# Substitutions in an antibody Fv modelled against a Thermicanus WYL domain-containing protein

The starting design was an antibody Fv that had no reliably predicted position on its target, a WYL domain-containing protein from Thermicanus. All structures and effects on binding described here were computed, not measured.

Target sequence: MRVLLRKALSQQRPIEVIYLDEKGLLTQRVIQVYHFDETHLFGYCFLRREPRTFRLDRILAMTETGKKRSKKIPV

Starting Fv: VH: EVQLQQSGAELVRPGASVKLSCTASGFTFTFFAMHWVKQRPEQGLEWIGRIYPGLGTTRYAPKFQDKATITADTSSNTAYLQLSSLTSEDTAVYYCTRISDDSGDSLAYWGQGTTLTVSS VL: DIQMTQTTSSLSASLGDRVTISCRASQDIDDELNWYQQKPDGTVKLLIYYANRLHSGVPSRFSGSGSGTDYSLTISNLEQEDIATYFCQQARSSPWTFGGGTKLEIK

Folding the sequences together gives this model.
């Protein structure tokens, strides 16, 4: 997980995750990573169209997207 | 342990401005939204707005857009609420809060509150 | 704006009782409803999020229920430490709004 996150951050590429949300539902998210630590990921969630903090222990699967993320990094 | 330490009580005159502070510890300050909530005895709780300290972006309730300015200083892990053109309606307790680890839409950690009194 | 109504502003009950506090939203909030406890000293704690999820460290005698516009907080086996004011809050739509609160007293 951390190797892929460091790679995605350095390449400025979004990741695609399967995330267990607060409702207990599996959701697919595309996230532009801003920062991460040992327990959390902070990034832009394209599903919610806003910044969100994600628990790393709720990420059930992670993969790189095939494309470099374009200009619309939110402020 | 997450802690939010708020500045002390303020007594101010109408028409003045005040800046309240909230110093955070026990978590990565730039990862979590910080919110401000106003409480008046007979009016209950009102959401003022929030800031994402890592981005500097804010959102305000419409009734507070011309009253409140929320800022953050990431070097000191401190969020601020500035209130302008004070009136007696601004007399209240003000809480800073941080979102839950589990939900970005719930307020899990609360400071002790700062009492602001605007004397007429 | 979504208005949150707690019709009961004050409630008296005995130790060991089961109490229910009601909260109504002016429109459907899709279970995006939180419950907070404010102690007499001003200390505020999150009890319940997303209508029925128990926040970490909150005793299991607290539970949330409801859907749509009608929500409830239930406290089973009431204890002395439960003397507080309870607020609901919707997180569906900006601005976030709170109910007027229900003050719980032990008789």
């Amino acid at each position: 997980m951390r190797v892929l996150l460091r790679k995605a951050l350095s390449q400025q590429r979004p990741i695609e995750v399967i995330y267990l949300d607060e409702k207990g539902l599996l959701t697919q998210r595309v996230i532009q990573v801003y920062h991460f630590d040992e327990t959390h990921l902070f990034g832009y969630c394209f599903l919610r169209r806003e910044p969100r903090t994600f628990r790393l222990d709720r990420i059930l699967a992670m993969t790189e997207t095939g494309k470099k993320r374009s200009k619309k990094i939110p402020v | 342990e997450v802690q939010l330490q708020q500045s002390g009580a303020e007594l101010v005159r109408p028409g003045a401005s005040v800046k309240l502070s909230c110093t955070a510890s026990g978590f990565t300050f730039t990862f979590f939204a910080m919110h401000w909530v106003k409480q008046r005895p007979e009016q209950g709780l009102e959401w003022i707005g929030r800031i994402y300290p890592g981005l500097g972006t804010t959102r305000y309730a419409p009734k507070f857009q011309d009253k409140a300015t929320i800022t953050a200083d990431t070097s000191s892990n401190t969020a601020y609420l500035q209130l302008s053109s004070l009136t007696s309606e601004d007399t209240a307790v003000y809480y800073c809060t941080r979102i839950s680890d589990d939900s970005g839409d719930s307020l899990a950690y609360w400071g002790q509150g700062t009492t602001l009194t605007v004397s007429s | 704006d979504i208005q949150m109504t707690q019709t009961t502003s004050s409630l008296s009950a005995s130790l060991g009782d089961r109490v229910t506090i009601s909260c109504r939203a002016s429109q459907d909030i899709d279970d995006e409803l939180n419950w907070y406890q404010q102690k007499p000293d001003g200390t505020v704690k999150l009890l319940i999020y997303y209508a029925n999820r128990l926040h970490s460290g909150v005793p299991s005698r607290f539970s949330g229920s409801g859907s749509g516009t009608d929500y409830s907080l239930t406290i089973s086996n009431l204890e002395q430490e439960d003397i507080a004011t309870y607020f609901c809050q919707q997180a569906r739509s900006s601005p976030w709004t709170f109910g007027g609160g229900t003050k719980l007293e032990i008789k």

Residues are numbered sequentially along each chain; binder residues are marked VH or VL, and unmarked residues belong to the target. Each mutant was built from, and compared with, the best design so far, termed the reference.

## 1. VL p.Tyr50His

VL p.Tyr50His, in CDR-L2, left predicted affinity about the same and was not retained. With either ring, the Fv's placement remained too uncertain to assign contacts.

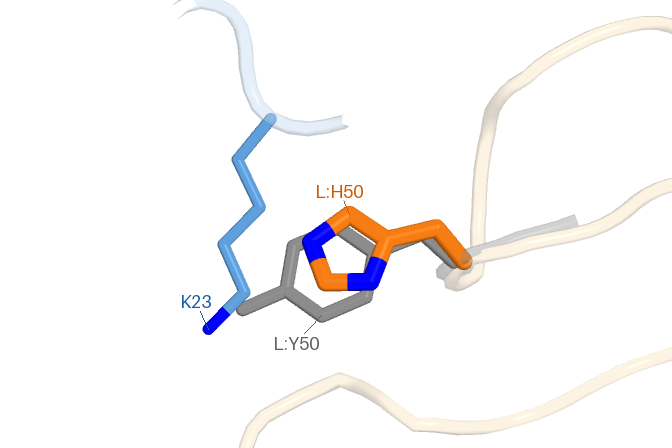
VL p.Tyr50His with target Lys23; in the close-ups, the old side chain is gray, the new one orange and target residues blue. In every panel, a dashed line is a polar contact in that particular model; a bond that most other predictions lack is treated as absent in the text.

## 2. VH p.Asp102Ser

VH p.Asp102Ser, in CDR-H3, greatly increased predicted affinity and became the reference. The Fv now took up a defined pose, with the serine grazing Glu22, Arg55 and Arg58. Such light contacts hardly explained the gain, although removing a negative charge near Glu22 may have contributed.

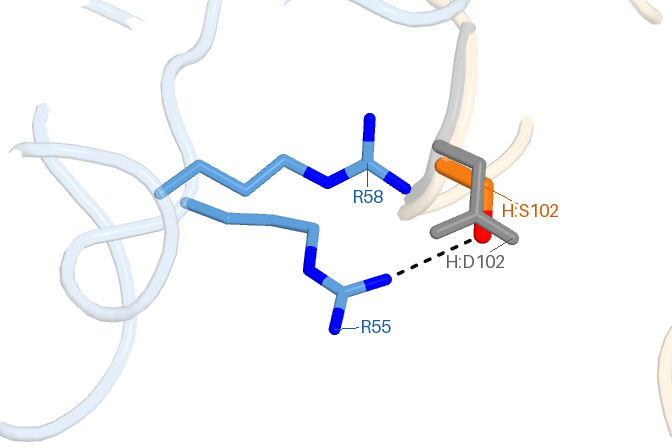
VH p.Asp102Ser with target Arg55 and Arg58.

## 3. VH p.Ser103Asp

VH p.Ser103Asp, also in CDR-H3, strengthened the modelled interaction and was carried forward. The serine had only brushed Glu22. In the new pose, the aspartate formed salt bridges with Arg29, Arg48 and Arg52, made backbone hydrogen bonds involving Arg48, Arg52 and Thr53, and packed on Phe54. A carboxylate appeared well suited to this arginine cluster. Nearby, VH Asp101 gained a hydrogen bond to His40, and VH Ser102 one to Tyr19.

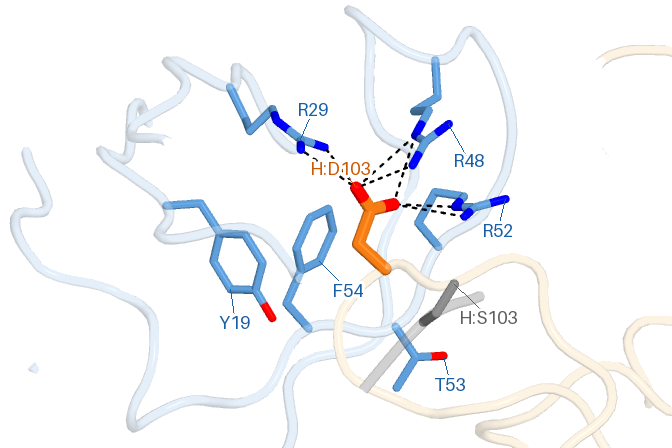
VH p.Ser103Asp, with the old binder superposed on the new pose, and target Tyr19, Arg29, Arg48, Arg52, Thr53 and Phe54.

## 4. VH p.Phe32Tyr and p.Ser102Asp

Combining VH p.Phe32Tyr (CDR-H1) with VH p.Ser102Asp (CDR-H3) sharply decreased predicted affinity, and both were discarded. The tyrosine kept the phenylalanine's packing on Thr53 but lost His40. The aspartate replaced a hydrogen bond to Arg58 with a salt bridge, yet lay close to the like charge of Glu22. VH Asp101 also lost its packing on His40 and Arg55. Repulsion would fit mutant 2, but the two substitutions were not separated here.

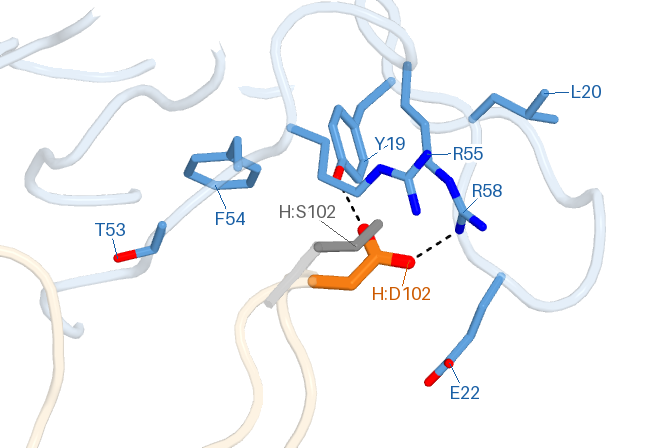
VH p.Ser102Asp with target Tyr19, Leu20, Glu22, Thr53, Phe54, Arg55 and Arg58.

## 5. VL p.Tyr50Glu

VL p.Tyr50Glu underperformed by a wide margin in silico and was rejected. Like the tyrosine, the glutamate packed on Lys23, but it also brought a negative charge near Glu22. In this background, repulsion may have outweighed a new hydrogen bond from VL Arg53 to the Glu22 backbone.

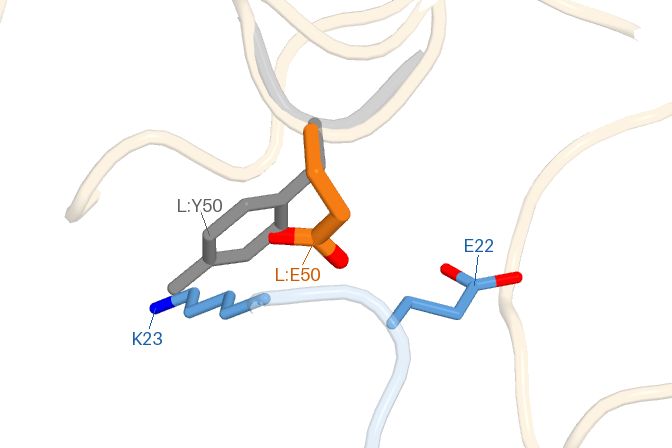
VL p.Tyr50Glu with target Glu22 and Lys23.

## 6. VH p.Asp101Glu

VH p.Asp101Glu, in CDR-H3, made the modelled interaction much weaker, so the aspartate stayed. Both acids hydrogen-bonded to His40 and packed on His40 and Arg55. The contacts thus left the loss unexplained, though the extra methylene may have been hard to accommodate.

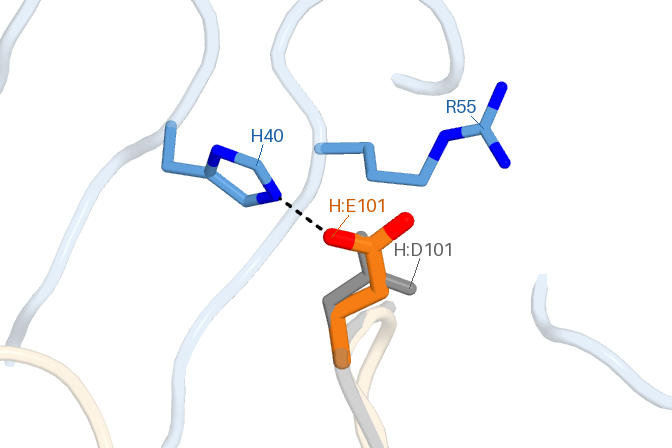
VH p.Asp101Glu with target His40 and Arg55.

## 7. VL p.Tyr50Phe

With VL p.Tyr50Phe, predicted affinity was essentially unchanged, and the reference stood. Either ring packed on Lys23, suggesting that the tyrosine hydroxyl contributed little.

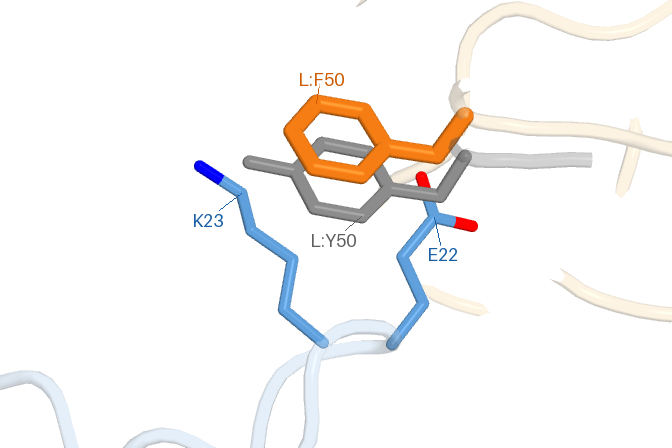
VL p.Tyr50Phe with target Glu22 and Lys23.

## 8. VH p.Thr57Ile

VH p.Thr57Ile, in CDR-H2, was expected to hurt binding and was dropped. The threonine had packed on Val75, the target's last residue, whereas the isoleucine found no consistent partner. Added hydrophobic bulk seemingly did not suit this contact.

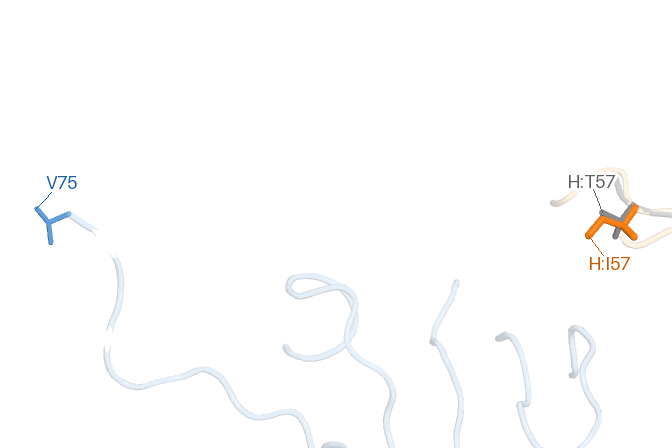
VH p.Thr57Ile with target Val75.

## 9. VH p.Tyr52Asn and VL p.Glu32Lys

Together, VH p.Tyr52Asn (CDR-H2) and VL p.Glu32Lys (CDR-L1) outperformed the reference in silico and replaced it. The smaller asparagine still packed on Phe42, but gave up the tyrosine's packing and hydrogen bond with Pro51. Neither residue at VL position 32 touched the target consistently, while VH Asp103 gained packing on Arg48. These changes did not clearly explain the improvement, and neither substitution could be credited alone.

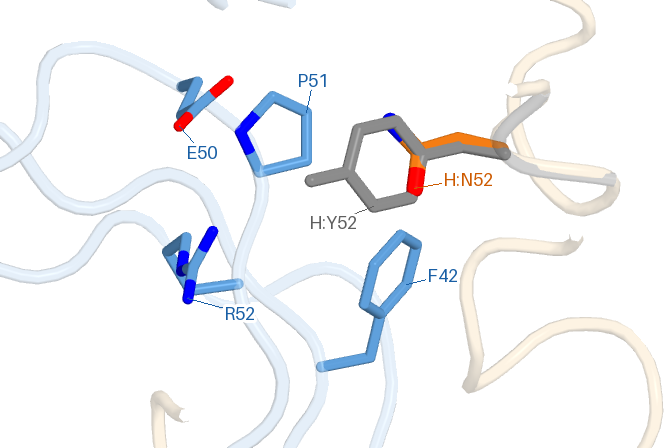
VH p.Tyr52Asn with target Phe42, Glu50, Pro51 and Arg52.

## 10. VL p.Tyr49Trp

The framework substitution VL p.Tyr49Trp greatly decreased predicted affinity and was not kept. Both rings packed on Glu22, but VH contacts suffered: the salt bridge from VH Arg50 to target Glu50, the packing of VH Asn52 on Phe42 and the hydrogen bond from VH Ser102 to Tyr19 all disappeared. VH Asp105 also approached the like charge of target Glu50. The bulkier indole may have shifted the whole Fv.

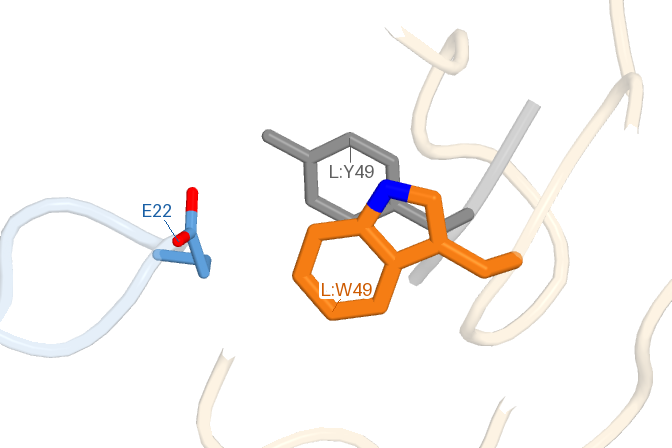
VL p.Tyr49Trp with target Glu22.

## 11. VH p.Asn52Met and VL p.Tyr50Lys

Pairing VH p.Asn52Met with VL p.Tyr50Lys markedly weakened the modelled interaction, and neither was retained. The methionine packed on Pro51 instead of Phe42, and the lysine traded the tyrosine's contact with Lys23 for a salt bridge with Glu22. Meanwhile, VH Arg50 lost its salt bridge, and VH Ser102 lost Tyr19 and Arg55. The new charge pair apparently could not offset these losses, whichever substitution caused them.

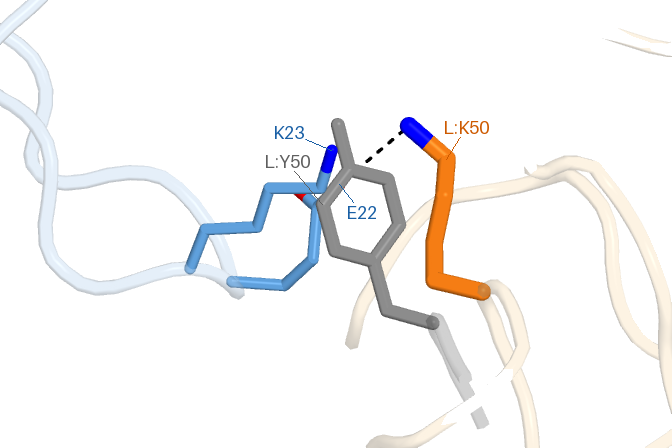
VL p.Tyr50Lys with target Glu22 and Lys23.

## 12. VH p.Phe31Tyr and p.Asp103Ser

VH p.Phe31Tyr (CDR-H1) with VH p.Asp103Ser underperformed severely in silico and was rejected. The Fv no longer had a dependable pose. In the reference, the phenylalanine had packed against His35, Phe36, Asp37, His40 and Phe42, and the aspartate had engaged the arginine cluster. Two extensively engaged positions had therefore changed at once, leaving the share of each unclear.

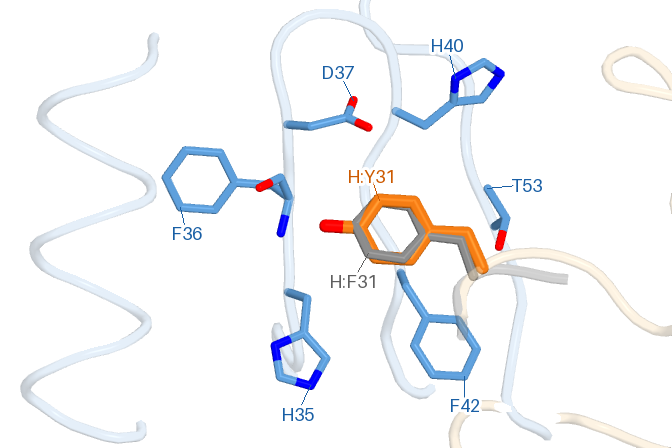
VH p.Phe31Tyr with target His35, Phe36, Asp37, His40, Phe42 and Thr53.

## 13. VH p.Asp101Leu and VL p.Tyr50Phe

Predicted affinity fell steeply with VH p.Asp101Leu and VL p.Tyr50Phe, and the reference was kept. The leucine still packed on Arg55 but could not hydrogen-bond to His40, and VH Phe32 lost His40 too. VH Ser102 moved from Arg55 and Arg58 toward Arg52, Thr53 and Phe54. The new phenylalanine touched Glu22 as well as Lys23; since it had been neutral in mutant 7, the leucine was the likelier cause.

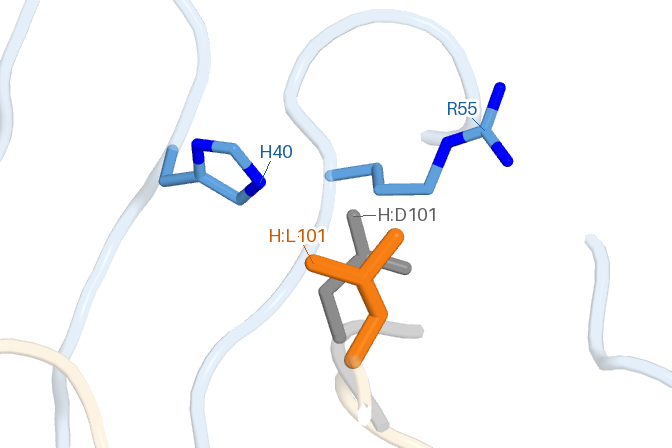
VH p.Asp101Leu with target His40 and Arg55.

## 14. VH p.Phe31Leu and VL p.Tyr50Glu

VH p.Phe31Leu combined with VL p.Tyr50Glu increased predicted affinity, and both entered the reference. The leucine preserved the phenylalanine's contacts, including a backbone hydrogen bond to Thr53, so an aromatic ring seemed unnecessary. The glutamate only skimmed Lys23, without the approach to Glu22 seen in mutant 5. VH Arg59 took over from VH Arg50 in pairing with target Glu50, and VH Asp101 gained a backbone hydrogen bond with Arg55. A small repositioning may have made the glutamate tolerable, but the gain could be assigned only to the pair.

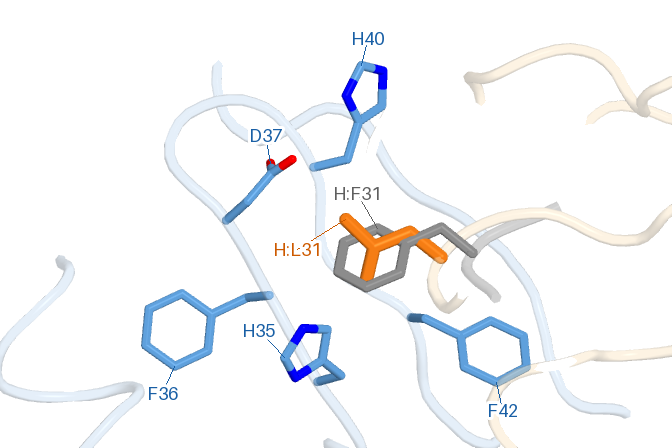
VH p.Phe31Leu with target His35, Phe36, Asp37, His40 and Phe42.

## 15. VH p.Asp105Thr and VL p.Tyr49Trp

VH p.Asp105Thr (CDR-H3) and VL p.Tyr49Trp were together expected to hurt binding and were set aside. The neutral threonine lost the aspartate's salt bridge with Arg52 and only grazed Arg48, while the tryptophan kept the packing on Glu22. As in mutant 10, the salt bridge to target Glu50 and the hydrogen bond to Tyr19 vanished. The tryptophan's earlier result left the threonine's own effect uncertain.

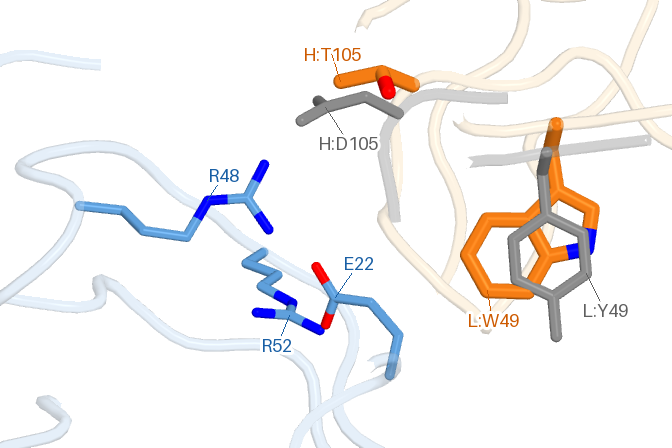
VL p.Tyr49Trp and VH p.Asp105Thr with target Glu22, Arg48 and Arg52.

## 16. VH p.Asp103Ser

On its own, VH p.Asp103Ser weakened the modelled interaction, and the aspartate was kept. The pose changed, and the network with Arg29, Arg48, Arg52, Thr53 and Phe54 gave way to a glancing contact with Glu22. VH Arg59 also lost its salt bridge. Mirroring mutant 3, this suggested that the carboxylate anchored CDR-H3.

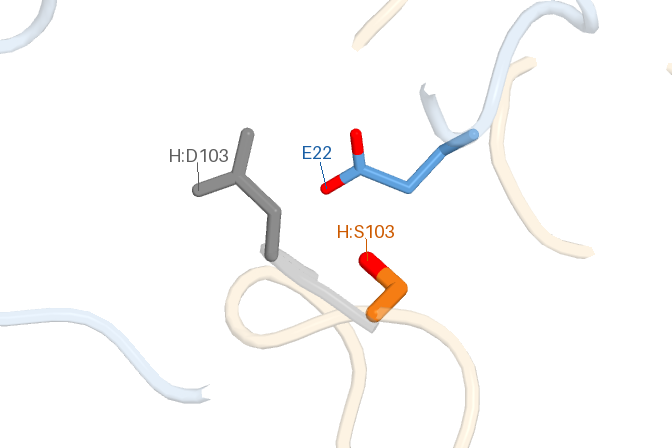
VH p.Asp103Ser, with the old binder superposed on the new pose, and target Glu22.

## 17. VH p.Asn52Val

VH p.Asn52Val caused a large decrease in predicted affinity and was rejected. The valine packed on Phe42 as the asparagine had, but neighbouring VH Leu55 lost its packing on Phe42 and Pro51. The β-branched side chain may have distorted CDR-H2.

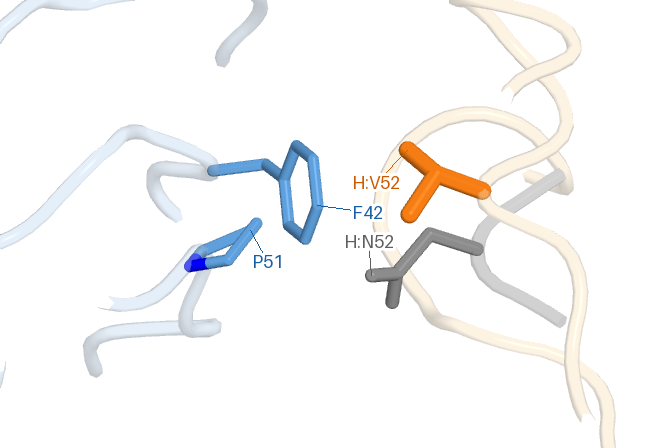
VH p.Asn52Val with target Phe42 and Pro51.

## 18. VH p.Thr28Ser

VH p.Thr28Ser, in CDR-H1, performed on a par with the reference in silico and was not adopted. Both hydroxyl side chains hydrogen-bonded to Asp37, so the threonine's methyl group appeared dispensable.

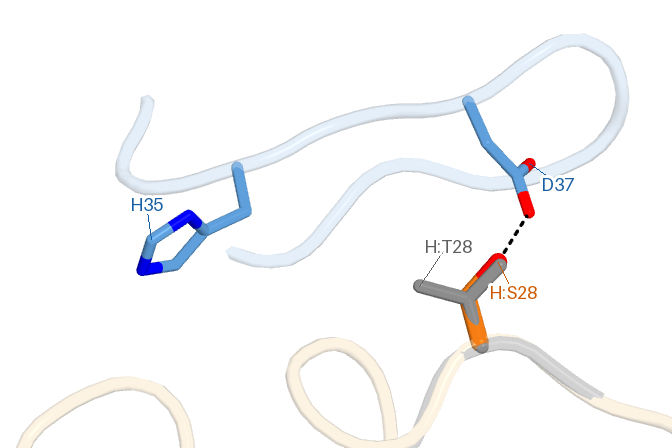
VH p.Thr28Ser with target His35 and Asp37.

## The final design and the target's preferences

Mutant 14 was the best design overall, with a confidently modelled interface and far higher predicted affinity than the start. It carried VH p.Phe31Leu, p.Tyr52Asn, p.Asp102Ser and p.Ser103Asp, together with VL p.Glu32Lys and p.Tyr50Glu.

Final Fv: VH: EVQLQQSGAELVRPGASVKLSCTASGFTFTLFAMHWVKQRPEQGLEWIGRINPGLGTTRYAPKFQDKATITADTSSNTAYLQLSSLTSEDTAVYYCTRISDSDGDSLAYWGQGTTLTVSS VL: DIQMTQTTSSLSASLGDRVTISCRASQDIDDKLNWYQQKPDGTVKLLIYEANRLHSGVPSRFSGSGSGTDYSLTISNLEQEDIATYFCQQARSSPWTFGGGTKLEIK

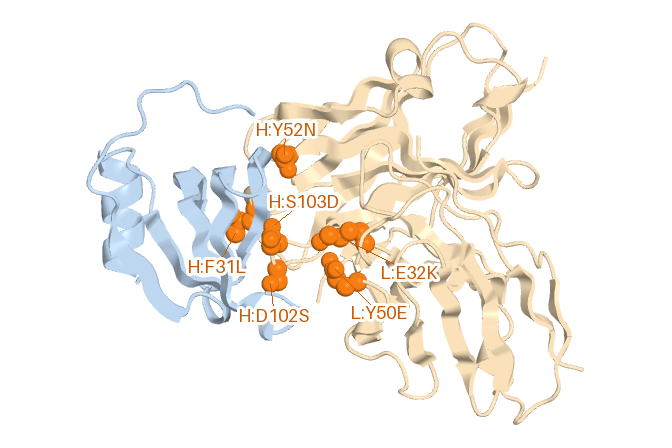
The final complex, with the target pale blue, the binder pale orange and side chains differing from the start shown as orange spheres.

The predictions favored an interface carried mainly by VH, with precisely placed charges in CDR-H3: aspartate at VH 103 for Arg29, Arg48 and Arg52, aspartate at VH 101 for His40, and a small neutral serine between them, facing Tyr19 and Glu22. VH Asp105 and VH Arg59 added salt bridges to Arg52 and target Glu50, though neither was tested alone. Along the target's strands, the predictions favored a hydrophobic residue at VH 31 against His35, His40 and Phe42, and asparagine at VH 52 beside the packing of VH Leu55. Threonine suited VH 57, and either small hydroxyl residue served at VH 28.

The predictions disfavored lengthening or removing the acid at VH 101, removing it at VH 103, valine at VH 52, isoleucine at VH 57 and tryptophan at VL 49. They also argued against acids that lay close to Glu22, a risk that at VL 50 seemed to depend on the rest of the design.